A surface crowded with glutamates and aspartates poses an awkward chemical problem. Carboxylates are comfortable in water, so a binder that covers them must replace the hydrogen bonds they lose, while also fitting the nonpolar residues between them. This site on bacterial ferredoxin-thioredoxin reductase spread such a surface across helices, strands and loops.

Target sequence: MNTEKPMLYALSTCSHCKSTKKLLNDCNVEYDYVEVDDLEGEERKAILEDIKALNPRCSFPTIKIKDTVIVGYKEKEIKAALGITE

Starting binder, a 124-residue nanobody: EVQLVESGGGVVQPGGSLRLSCAASGFSISNAPMYWYRQAAGIERELIAAIFSNGNTYYVDSVKGRFTISRDNSENTMYLQMNSLRAEDTGLYYCARFLPRSSRDPPRPASISWGQGTLVTVSS

Predicted complex (target, then binder):
């Protein structure tokens, strides 16, 4: 079975995005991420469309964990999707 | 490690068709946006088509209706079907993967991972 890292769509200055990164780091979870404000041109436009397909409001953070999409910083939901018990 | 290998380029007359392939290894094409770019002589590479993780597609206006991006997840291969080719479609065609940052990597901007390119020549 393929092991997929979580994919975090973020803005570099977004406080809730920073909270999400901190949560993942504190849980020793490897993840992939993109800071959309670091992209420009057609690359940025393409990524924004992918985000809208996952989260129609196109808001940040948006994190995809396997088939689960979580919008905003939601610690309990994120941990549950990661399979982490508290 | 990520590798992208393009194939299927060639010489074709105007109005003709070609199908480009992009074989990927080191990652699953279903998990990230995949792109086709092209580069004409003396011009920067330009994005022409994208396929997103949910299967949605994007095309620039100059190719919309003529080109179709698709993927075969079981073969880990992306395709670009090019119909009604024109002289201005001549160029080097690259597949690309958006390479996100990893939590373990040193900080760096996001980047595009490129293949080596396949040449398409449309001439009468």
């Amino acid at each position: 079975m393929n092991t997929e890292k979580p994919m975090l769509y973020a803005l570099s200055t977004c406080s809730h995005c920073k909270s999400t990164k901190k949560l993942l780091n504190d849980c020793n979870v490897e993840y992939d991420y993109v800071e959309v404000d670091d992209l420009e041109g057609e690359e940025r436009k393409a990524i924004l469309e992918d985000i809208k397909a996952l989260n129609p409001r196109c808001s940040f953070p948006t994190i995809k964990i396997k088939d689960t999409v979580i919008v905003g910083y939601k610690e309990k939901e994120i941990k549950a999707a990661l399979g982490i018990t508290e | 490690e990520v590798q992208l290998v393009e194939s299927g380029g060639g010489v074709v007359q105007p109005g003709g068709s070609l199908r480009l392939s992009c074989a990927a290894s080191g990652f699953s094409i279903s998990n990230a946006p995949m792109y086709w770019y092209r580069q004409a002589a003396g011009i920067e590479r330009e994005l022409i088509a994208a396929i997103f993780s949910n299967g949605n597609t994007y095309y620039v206006d100059s190719v919309k209706g003529r080109f179709t991006i698709s993927r075969d997840n079981s073969e880990n291969t992306m395709y670009l079907q090019m119909n009604s080719l024109r002289a201005e479609d001549t160029g080097l065609y690259y597949c690309a993967r958006f390479l996100p940052r990893s939590s373990r990597d040193p900080p760096r901007p996001a980047s595009i991972s490129w293949g080596q390119g396949t040449l398409v020549t449309v001439s009468s």

Nothing was tested in the lab; every structure and every effect on binding was a model's prediction. Numbering runs sequentially along each chain rather than by an antibody scheme.

At the start, the binder's CDR2 loop and framework faced the target helix spanning E42 to A53, while CDR3 made backbone hydrogen bonds with the target's Y31 and Y33. Each variant was built on the best design so far, called the working design.

## N56S

Carrying N56S, the binder was predicted to bind far better than the starting design. Both asparagine and serine at this CDR2 position only grazed the target's A53, so the local contact did not explain the gain. Elsewhere, binder Y35 gained packing and a hydrogen bond with target D50, suggesting that the smaller residue let the interface settle differently. This variant became the working design.

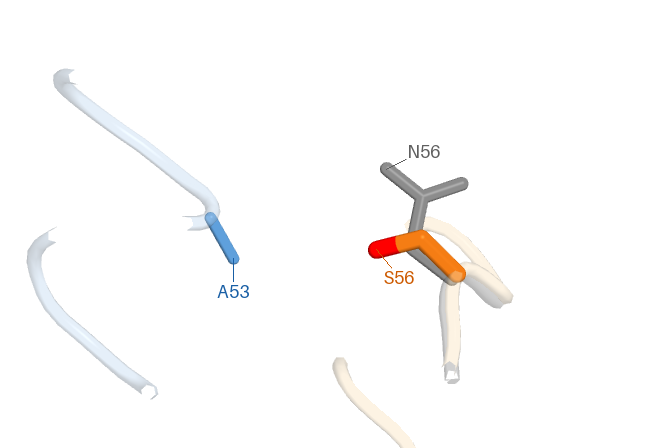
N56S beside target A53, with the old binder laid onto the new pose, the old side chain gray, the new one orange and the target blue. The close-ups each come from a single predicted structure, whose polar contacts are dashed; the text follows the consensus of the predictions, so the two can differ.

## S28Y, R101L and S102N

Of the working design and the S28Y, R101L, S102N variant, the better predicted binder by far was the working design. In CDR1, Y28 reached the target's N-terminus, and in CDR3, N102 hydrogen-bonded to target E30 and D32. However, leucine could not keep R101's salt bridge to target D38, and binder Y35 lost target D50. The losses may have outweighed the new bonds, though no single swap could be blamed.

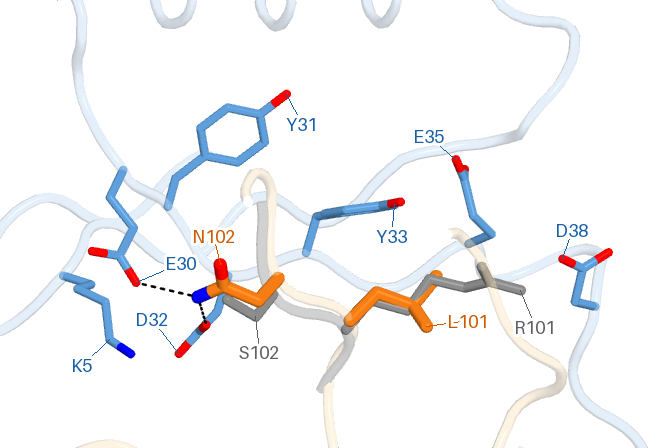
R101L and S102N with target K5, E30 to Y33, E35 and D38.

## P33M, F98W and S103I

Together, P33M, F98W and S103I made a much looser binder in the model. M33 in CDR1 reached the target's M7, Y9 and I47, but W98 in CDR3 lost the phenylalanine's contact with I47. I103 gave up both of serine's hydrogen bonds to the backbone of target Y31. The pose shifted, perhaps because the three larger side chains could not fit the old arrangement.

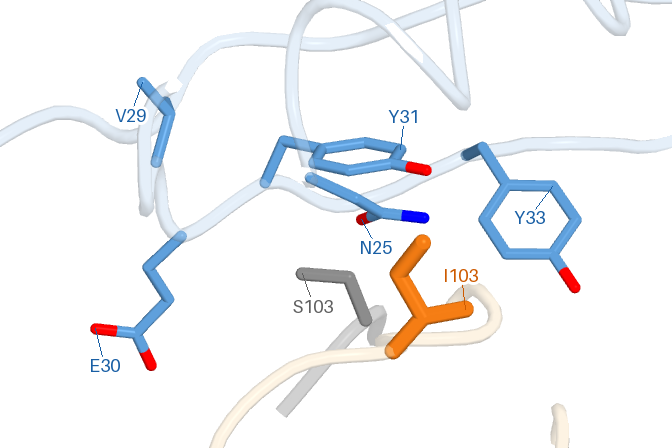
S103I with target N25, V29, E30, Y31 and Y33.

## D105Y

The CDR3 swap D105Y greatly weakened predicted binding. Neither residue had a steady target contact, so the cause was unclear. The effect may have been indirect, since hydrogen bonds disappeared between binder Y35 and target D50, and between binder Y37 and the backbone of target E42.

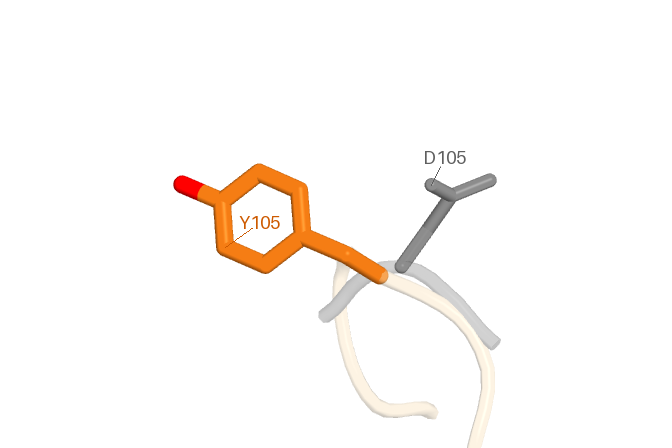
D105Y, with no target residue close enough to draw.

## Y35K, R101K and I112R

Here's what Y35K, R101K and I112R did: they sharply lowered predicted affinity. Previously, Y35 in CDR1 had contacted the target's A46 and D50, while R101 and I112 in CDR3 had engaged its Y33, D38 and E43. The model could not place the variant reliably, leaving its contacts unknown. Extra positive charge was evidently not enough, even against an acidic surface.

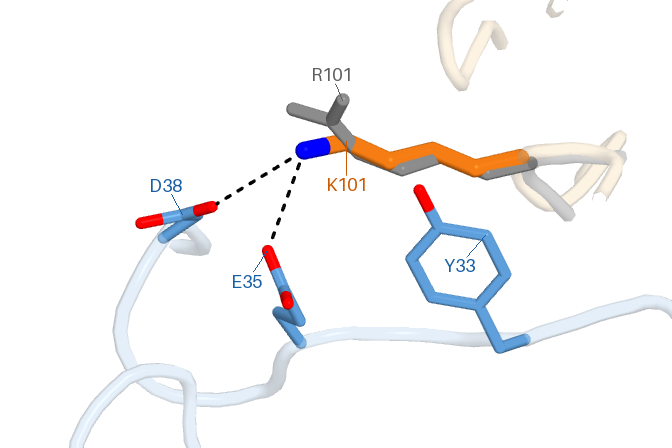
R101K with target Y33, E35 and D38.

## S56P, S103Y and I112H

As for S56P, S103Y and I112H, this variant was predicted to bind more loosely than the working design. P56 rested against target A53, but H112 barely reached target E43, where isoleucine had packed. Y103 added contact with target N25 and kept the backbone pairing with target Y31, while losing serine's additional hydrogen bond. The pose also shifted, making individual costs hard to separate.

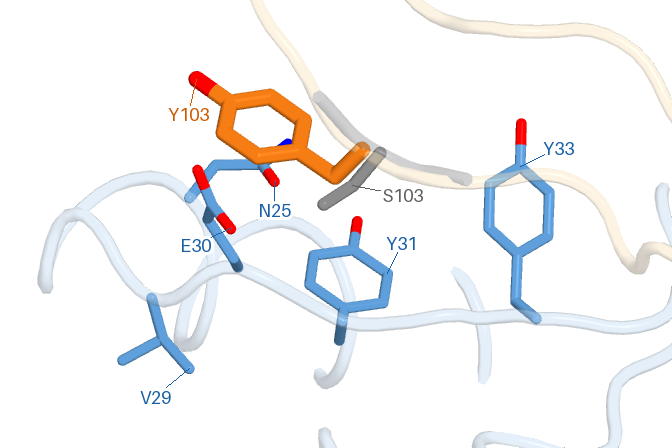
S103Y with target N25, V29, E30, Y31 and Y33.

## Y58K

With Y58K in CDR2, the binder was badly impaired in predicted binding. Tyrosine had lain against target E49, and lysine formed a salt bridge with it instead, while binder Y35 and Y37 lost hydrogen bonds to the helix. Exposed salt bridges often yield little net energy, and this one probably could not replace the ring's packing.

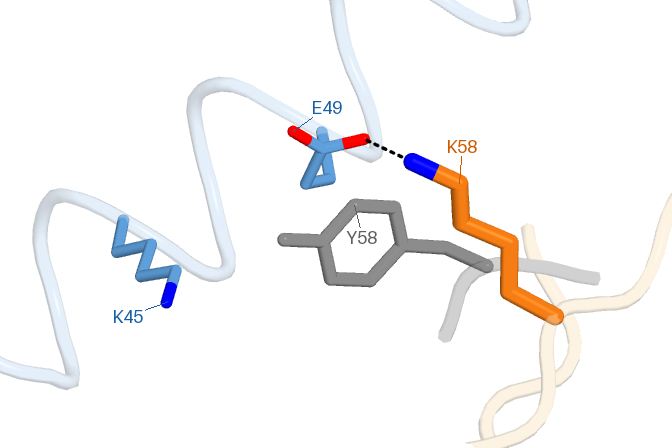
Y58K with target K45 and E49.

## P33M and N54S

Between the working design and the P33M, N54S variant, the better predicted binder was the variant. Proline had touched target D50, whereas methionine reached a largely nonpolar target patch of M7, Y9, V34 and I47. In CDR2, S54 hydrogen-bonded to D50, where asparagine had only brushed target A53. Binder Y35 lost its hold on D50, but framework residues Y37 and L47 gained contacts with the helix.

Both swaps were carried forward. They may have complemented each other, methionine covering the patch while serine satisfied the carboxylate. Neither was tested alone, and P33M had fared poorly in other company.

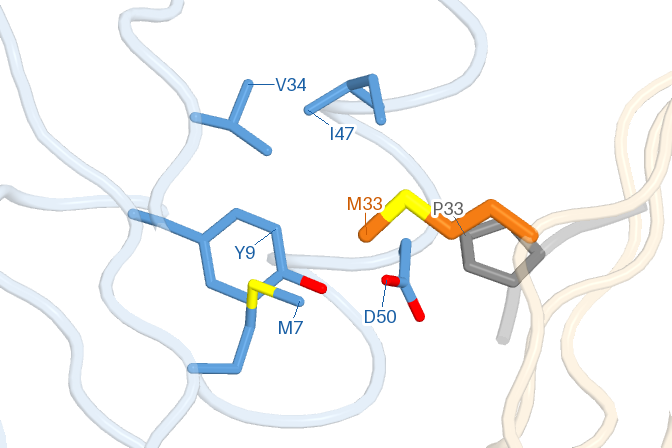
P33M with target M7, Y9, V34, I47 and D50, the old binder laid onto the new pose.

## Y58N

Y58N likely made a looser binder than the new working design, according to the model. By now, binder Y58 lay across target E42, K45, A46 and E49 and hydrogen-bonded to E42. Asparagine reached only A46 and E49. Together with the lysine result, this suggested that the position suited a broad aromatic ring.

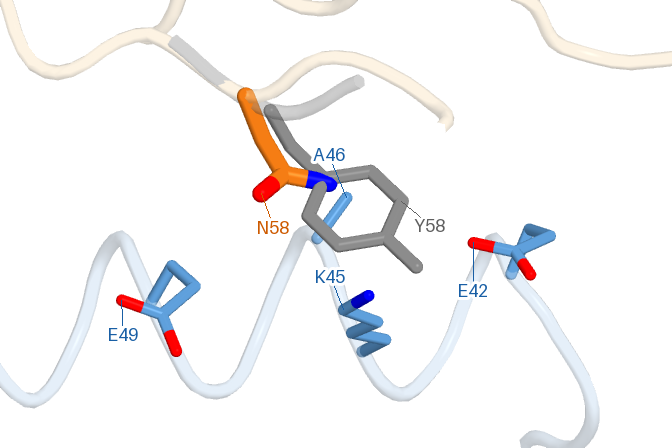
Y58N with target E42, K45, A46 and E49.

## S28T

The CDR1 swap S28T left predicted binding about as it was. Neither serine nor threonine made steady contact with the target, so the extra methyl group presumably had little to act on. The swap was not kept.

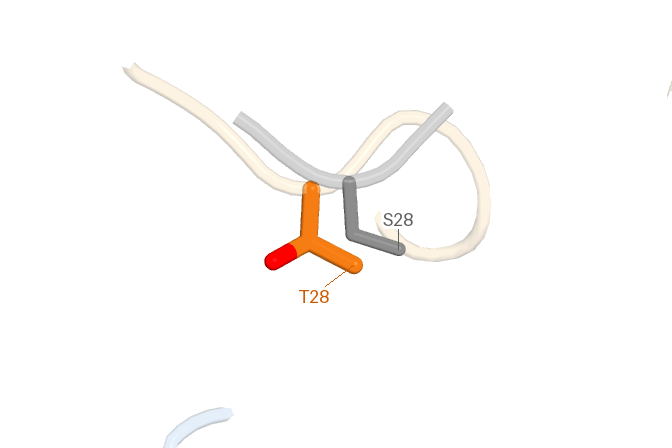
S28T, with no target residue close enough to draw.

## S30R and F52L

Here's what S30R and F52L did: they left computed affinity essentially unchanged. Position 30 in CDR1 had no steady target contact before or after. In CDR2, L52 retained phenylalanine's packing against target A46 and D50 but lost I47. New hydrogen bonds from binder S53 and S54 may have compensated. The working design stayed the same.

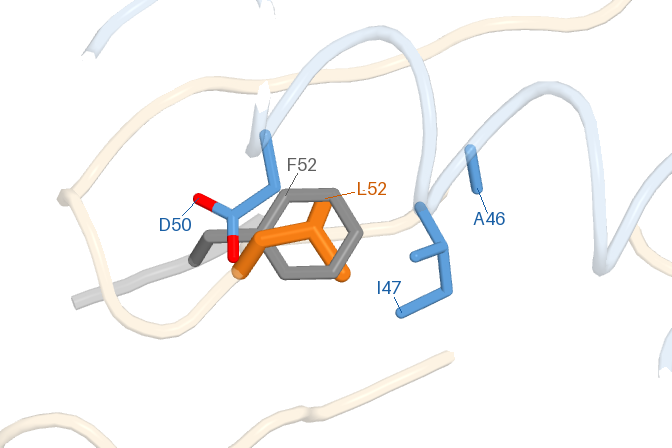
F52L with target A46, I47 and D50.

## F52H and R101S

As for F52H with R101S, the variant was expected to bind much like the working design and was not adopted. H52 traded some packing for a hydrogen bond to the backbone of target A46. S101 lost the salt bridge to target D38 but kept its packing and backbone bond with target Y33, suggesting that the charge was dispensable here.

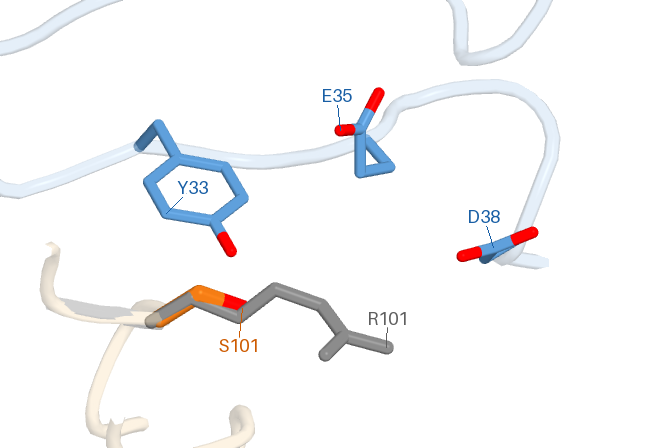
R101S with target Y33, E35 and D38.

## S54H, S56Y and Y58N

Carrying S54H, S56Y and Y58N, the binder suffered a large drop in predicted binding. H54 kept a hydrogen bond to target D50 and added packing. Y56 spread over the helix but lost serine's bond to D50, and N58 touched only target E49. Y58N alone had cost less, so the bulkier residues at 54 and 56 probably added to the damage.

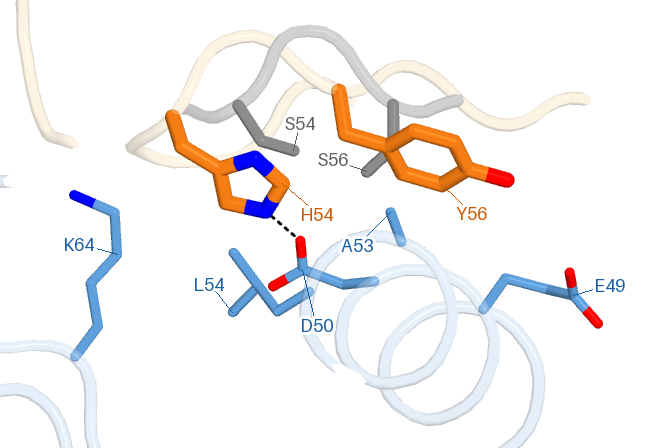
S54H and S56Y with target E49, D50, A53, L54 and K64.

## S30R, L99I and P107D

Of the working design and the S30R, L99I, P107D variant, the model favored the variant, and all three swaps were kept. None of these positions, one in CDR1 and two in CDR3, steadily touched the target before or after. Binder F98, however, gained packing against target V34 and L39. Binder R108 lost both an unfavorable approach to target K5 and a salt bridge with target D32. A rearranged CDR3 was a plausible explanation, though no swap was isolated.

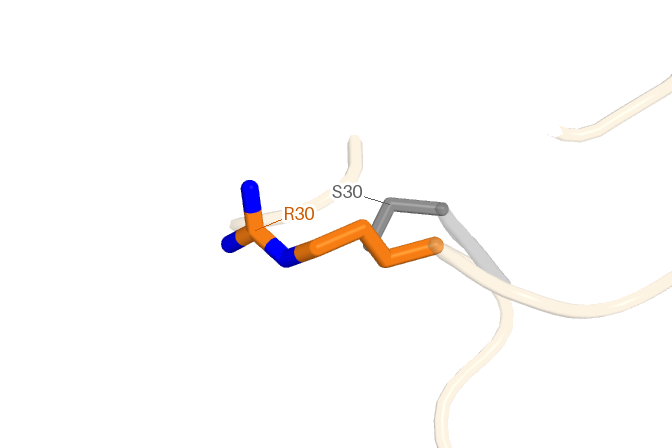
S30R, with no target residue close enough to draw.

## F52R and F98I

F52R and F98I made a far looser binder in the prediction. R52 formed a salt bridge with target D50 and a hydrogen bond to the backbone of target E49, but surrendered the ring's packing on the helix. I98 touched target I47 instead of V34 and L39. Binder Y35 regained D50, yet the new contacts apparently could not make up for removing two aromatic rings.

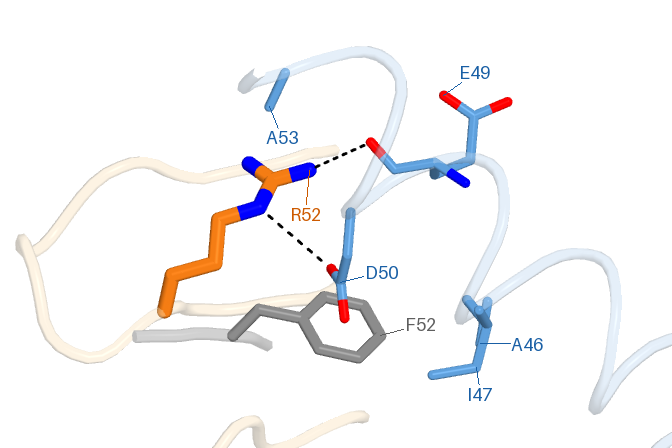
F52R with target A46, I47, E49, D50 and A53.

## R101Y, R104Y and P106F

The CDR3 swaps R101Y, R104Y and P106F weakened predicted binding. Y101 kept the backbone bond to target Y33 but replaced the salt bridge to D38 with a hydrogen bond. Y104 still lay against target E30 without pairing with its charge, and F106 lost proline's faint touch on Y33. Losing both salt bridges may have cost more than the rings returned.

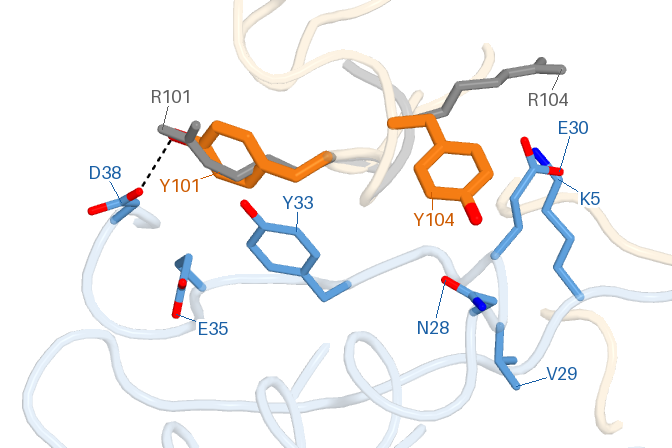
R101Y and R104Y with target residues including E30, Y33, E35 and D38.

## The final design

The best design overall carried S30R, P33M, N54S, N56S, L99I and P107D. It was predicted to bind far better than the start, with a confidently modelled interface.

Final sequence: EVQLVESGGGVVQPGGSLRLSCAASGFSIRNAMMYWYRQAAGIERELIAAIFSSGSTYYVDSVKGRFTISRDNSENTMYLQMNSLRAEDTGLYYCARFIPRSSRDPDRPASISWGQGTLVTVSS

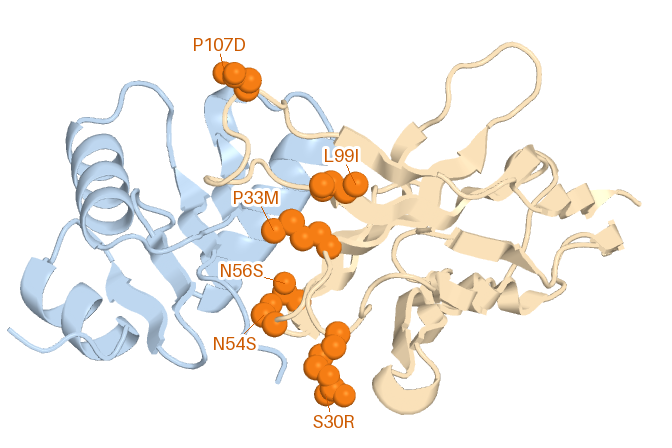
The final complex, with the target pale blue, the binder pale orange and side chains that differ from the start as orange spheres.

Along the target's helix, the predictions favored a tyrosine at binder position 58 and small hydrogen-bond donors at 54 and 56, facing target D50. Binder position 52 tolerated phenylalanine, leucine or histidine in the combinations tried, all of which kept some packing. For the target's nonpolar residues, the favored arrangement put binder M33 against M7, Y9 and I47, and binder F98 against V34 and L39. Further along CDR3, it kept position 101 and a serine at 103 paired with the backbone of target Y33 and Y31, with binder R104 beside target E30.

The predictions argued against trading packed aromatic rings for positive charges, and against combinations that put bulk at binder positions 56 or 103 or removed both R101 and R104. Acidic as the site was, they favored close packing and well-placed neutral hydrogen bonds, with salt bridges in support.